# Reading a minibinder's interface with a phage tail protein

A tryptophan sits in a short helix near the end of our target sequence, which comes from a Streptobacillus phage tail protein. What should a 72-residue minibinder offer this ring and the surface beyond it? Every structure and binding effect here is inferred by computation, not observed.

Target: MSNYMGWILTNEGRNLLSRAIAHETKINFTKFKIGAGFNNGDDKTLTELIDFKNEFPVNSYTTKNDGIVEFIFVVSNRDESGSSIINEGFKIKEMGIFAQDDTGKEIMYAYNKGEEGDYLPAYNGKNAIDIVQKCIIVVDQQADLNIKIDSSLTYLTVEAFENYKKGIRFATFEEIWQEV

Starting binder: GKRLTYILGMKDVKGLSEAEVVESANEGIDAADSFVREILKLKGIKNAKVTPFAIWDKDEDKLYIFVTIDIN

Each variant edits the current lead, the best binder so far.

## Ile45Glu

Can a loop isoleucine give way to an acid?

Prediction: Ile45Glu scores about level with the starting design, which remains the current lead. Contact with target Val180 disappears, but binder Lys43 now touches that valine, perhaps compensating.

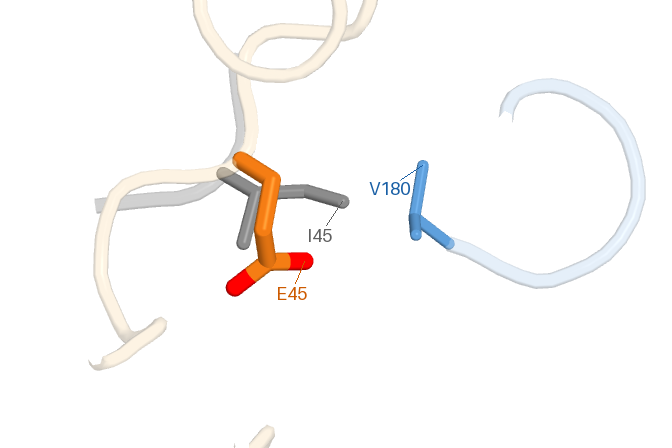
Ile45Glu beside target Val180, with the old side chain gray, the new one orange and target residues blue. The close-ups each come from a single predicted structure, whose polar contacts are dashed; only those that persist from model to model count as bonds in the text.

## Asp30Leu

What if a helix aspartate becomes leucine?

Prediction: Asp30Leu is predicted to be harmful and is dropped. Aspartate forms a salt bridge with target Lys126, whereas leucine finds no lasting partner. Losing that charge pairing probably contributes.

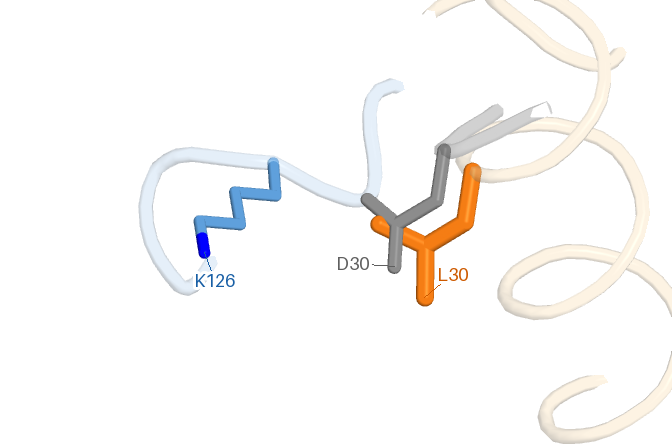
Asp30Leu with target Lys126.

## Glu18Tyr

How does an aromatic ring fare early in the helix?

Prediction: Glu18Tyr scores far below the current lead and is discarded. Glutamate pairs with target Lys91 and rests against Tyr119. The variant cannot be placed reliably, so crowding by the ring is only a guess.

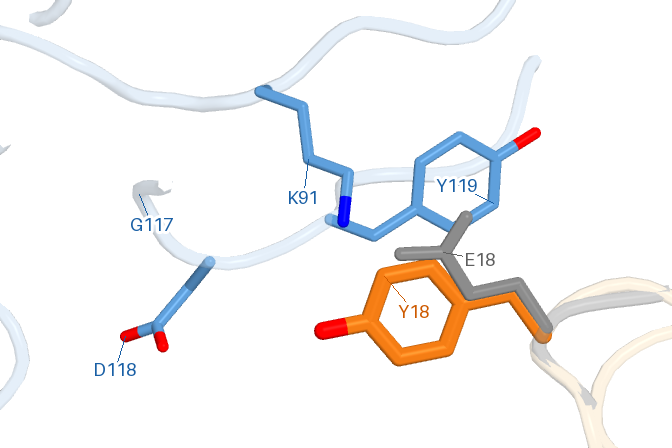
Glu18Tyr laid onto the earlier pose, with target Lys91, Asp118 and Tyr119.

## Lys43Val

Can valine stand in for lysine at the helix's far end?

Prediction: Lys43Val scores below the current lead, so lysine stays. Valine touches target Trp177 and Val180 but cannot donate lysine's hydrogen bonds to their backbone, which suggests that nonpolar contact alone falls short here.

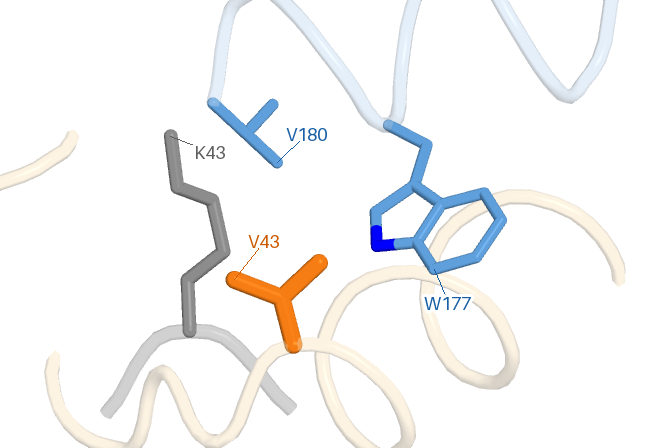
Lys43Val with target Trp177 and Val180.

## Leu4Glu

What does an acid do in the first strand?

Prediction: Leu4Glu is predicted to be harmful and is left behind. Leucine lies against target Glu179 and Val180. Glutamate gives up that packing and brings its charge near Glu179, where repulsion is likely.

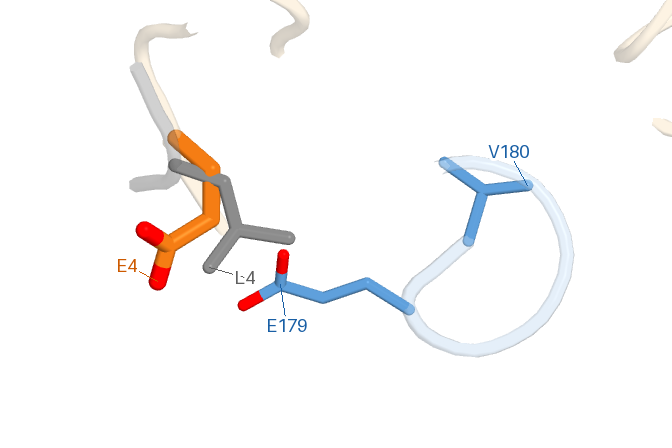
Leu4Glu with target Glu179 and Val180.

## Ala25Ile

Does extra bulk along the helix matter?

Prediction: Ala25Ile is predicted to be harmless, with no clear gain, so alanine stays. Isoleucine keeps the contact with target Ile129 and reaches Asn127, but binder Ile29 loses Asn127, possibly an even trade.

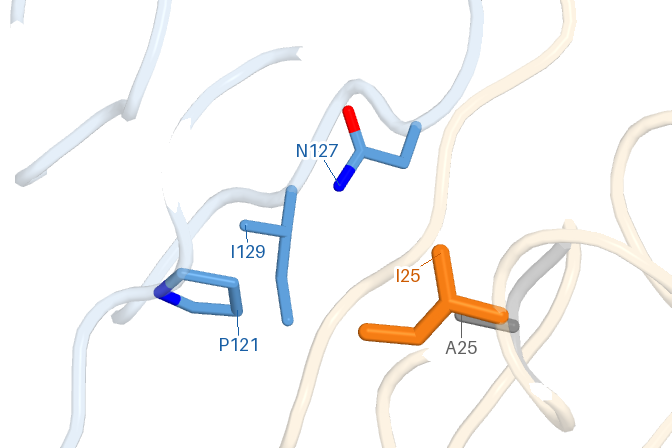
Ala25Ile with target Pro121, Asn127 and Ile129.

## Gly9Ile

What happens when a first-strand glycine gains a branched side chain?

Prediction: Gly9Ile scores below the current lead and is not kept. Either residue only grazes target Phe170. Elsewhere, binder Glu18 approaches the like-charged target Asp118, but the local contacts do not explain the decline.

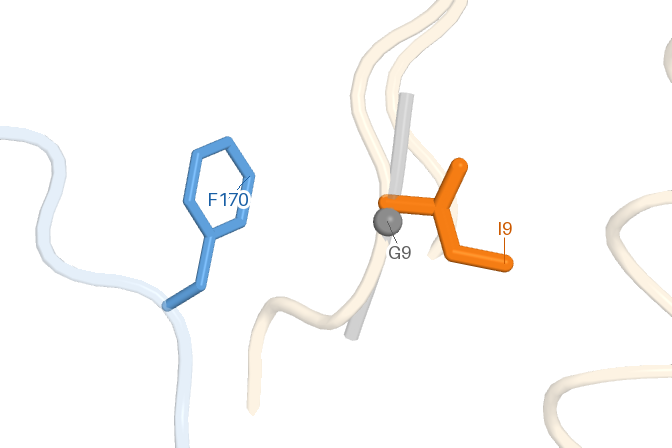
Gly9Ile with target Phe170.

## Ile7Ala

And if a nearby isoleucine is trimmed?

Prediction: Ile7Ala scores roughly even with the current lead, which stands. Contact with target Phe170 goes, while packing against Tyr164 and a backbone hydrogen bond with Ala171 survive and may suffice.

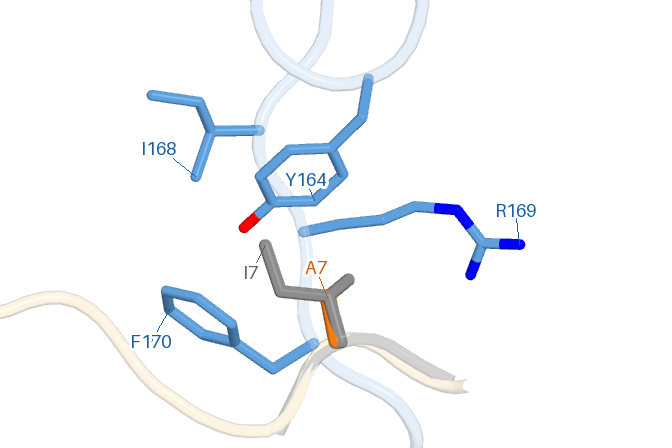
Ile7Ala with target Tyr164, Ile168 and Phe170.

## Tyr64Glu

How does glutamate compare with tyrosine in the third strand?

Prediction: Tyr64Glu is predicted to be helpful, and this variant becomes the current lead. Tyrosine lies against target Phe161, Lys165 and Ile168; glutamate meets Tyr164 instead. The binder's helix also gains contacts along target Lys126 to Ala128, while binder Thr5 loses its hydrogen bond to target Tyr164. A slimmer, flexible side chain may let the binder settle differently.

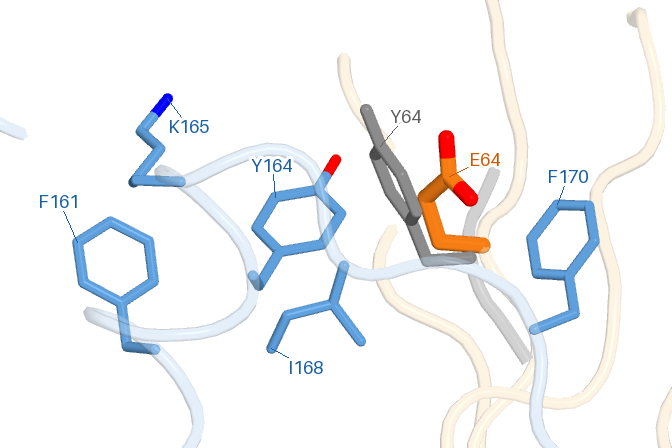
Tyr64Glu with target Phe161, Tyr164, Lys165 and Ile168.

## Lys43Phe

Would a ring suit the helix position beside the target's tryptophan?

Prediction: Lys43Phe is predicted to be very harmful and is rejected. No dependable pose emerges. Phenylalanine, like valine, cannot supply lysine's hydrogen bonds to the backbone of target Trp177 and Val180, and its bulk may add to the cost.

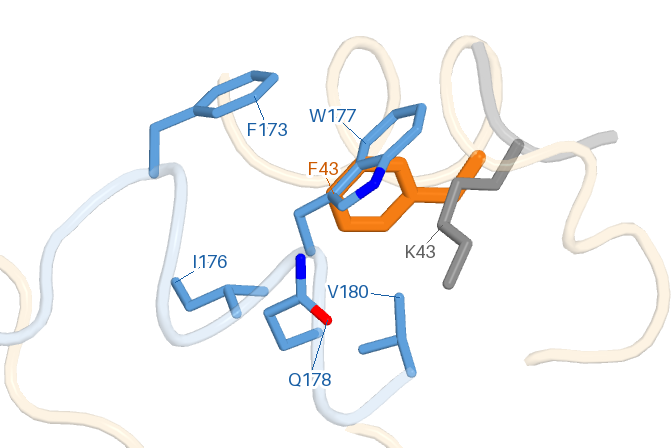
Lys43Phe laid onto the earlier pose, with target Phe173, Trp177 and Val180.

## Phe53Ile

Are these hydrophobic residues interchangeable in the second strand?

Prediction: Phe53Ile scores far below the current lead, so phenylalanine stays. Its ring spans target Ala128, Tyr155 and Leu156. Isoleucine keeps Ala128 and meets target Asp130 but loses the hydrophobic pair, apparently lacking the ring's reach and flat face.

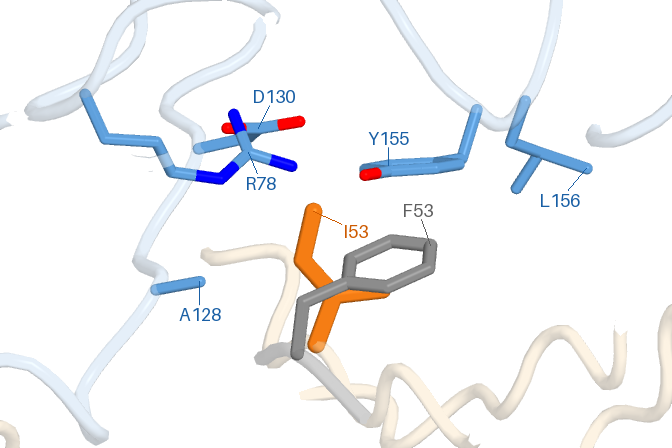
Phe53Ile with target Ala128, Asp130, Tyr155 and Leu156.

## Val22Ala

What follows from shortening a helix valine?

Prediction: Val22Ala is predicted to be strongly harmful and is set aside. Valine nestles against target Pro121 and Asn127, which alanine scarcely reaches. The salt bridge from binder Glu18 to target Lys91 also goes, suggesting that valine helps seat the helix.

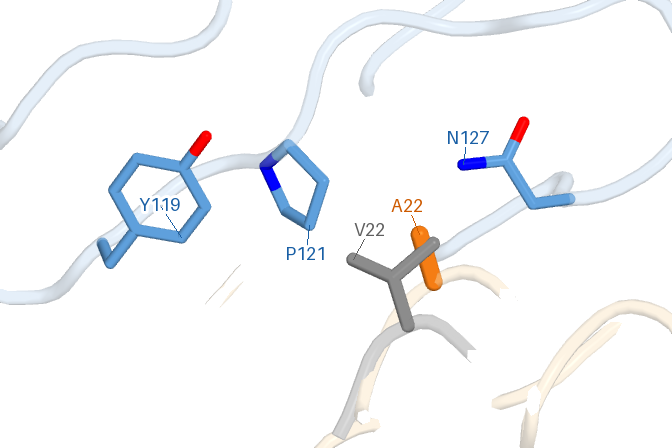
Val22Ala with target Tyr119, Pro121 and Asn127.

## Glu18Ser

What about a small polar residue early in the helix?

Prediction: Glu18Ser scores above the current lead and replaces it. Serine gives up the salt bridge with target Lys91 but stays against Tyr119, hydrogen-bonds to its backbone and touches Asp118. Binder Trp56 also gains contact with target Asp118 and Ile131. Given tyrosine's result, this spot seems to favor a compact side chain.

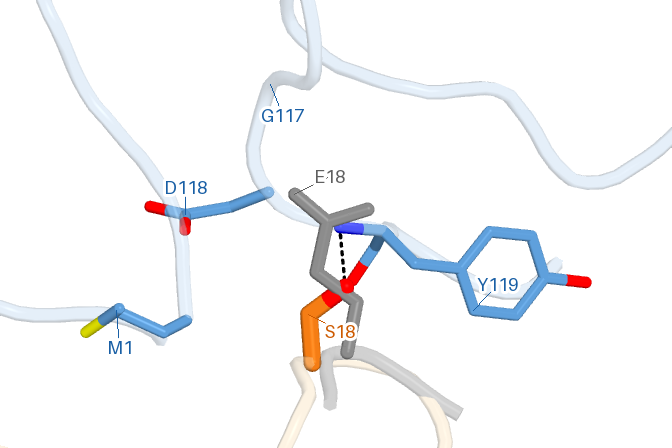
Glu18Ser, with the old binder laid onto the new pose, beside target Gly117, Asp118 and Tyr119.

## Leu16Met

Does methionine change anything in the loop before the helix?

Prediction: Leu16Met is predicted to be harmless, scoring about the same, and is not adopted. Neither side chain holds a steady contact with the target, which probably explains the indifference.

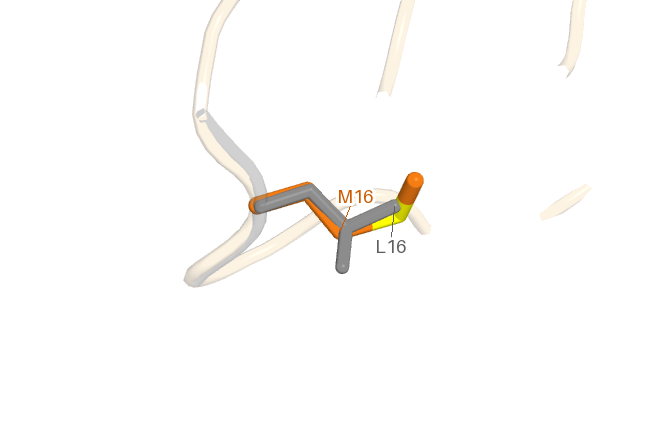
Leu16Met, with no target residue near enough to draw.

## Ala19Glu

What does a negative charge do next door to binder Ser18?

Prediction: Ala19Glu scores above the current lead and is carried forward. Alanine has no regular partner, whereas glutamate reaches target Tyr119 and forms a salt bridge with Lys91. It plausibly restores the pairing given up at position 18 while leaving serine's hydrogen bond intact.

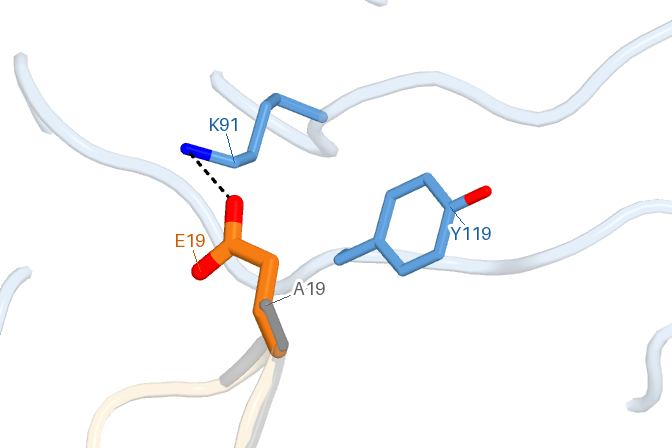
Ala19Glu with target Lys91 and Tyr119.

## Glu18Ser, Ala19Glu and Tyr64Glu together

The best design overall carries these three edits. It scores far above the start, and its interface is predicted with confidence.

Final binder: GKRLTYILGMKDVKGLSSEEVVESANEGIDAADSFVREILKLKGIKNAKVTPFAIWDKDEDKLEIFVTIDIN

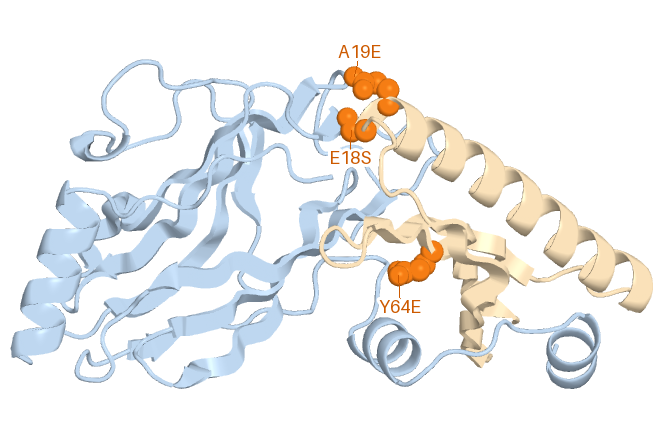
The final complex, target pale blue and binder pale orange, with side chains that differ from the start as orange spheres.

## What does this target want?

Along the binder's helix, the predictions favor a small polar residue at 18 against the backbone of target Tyr119, an acid at 19 facing target Lys91, and valine's bulk at 22 against target Pro121. At 43 they favor lysine, donating hydrogen bonds to the backbone of target Trp177 and Val180.

In the strands, they favor leucine at 4 beside target Glu179 and Val180, an aromatic ring at 53 against target Tyr155 and Leu156, and glutamate over tyrosine at 64 beside target Tyr164. The model also pairs the backbone of binder Ala54 and Trp56 with target Ala128, Asp130 and Val132, though no edit tests those binder positions.

The predictions argue against an acid at binder position 4, isoleucine at 9 or 53, tyrosine at 18, alanine at 22, leucine at 30, and valine or phenylalanine at 43. Added hydrophobic bulk brings no predicted gain by itself, so match each side chain's size and polarity to the patch it faces.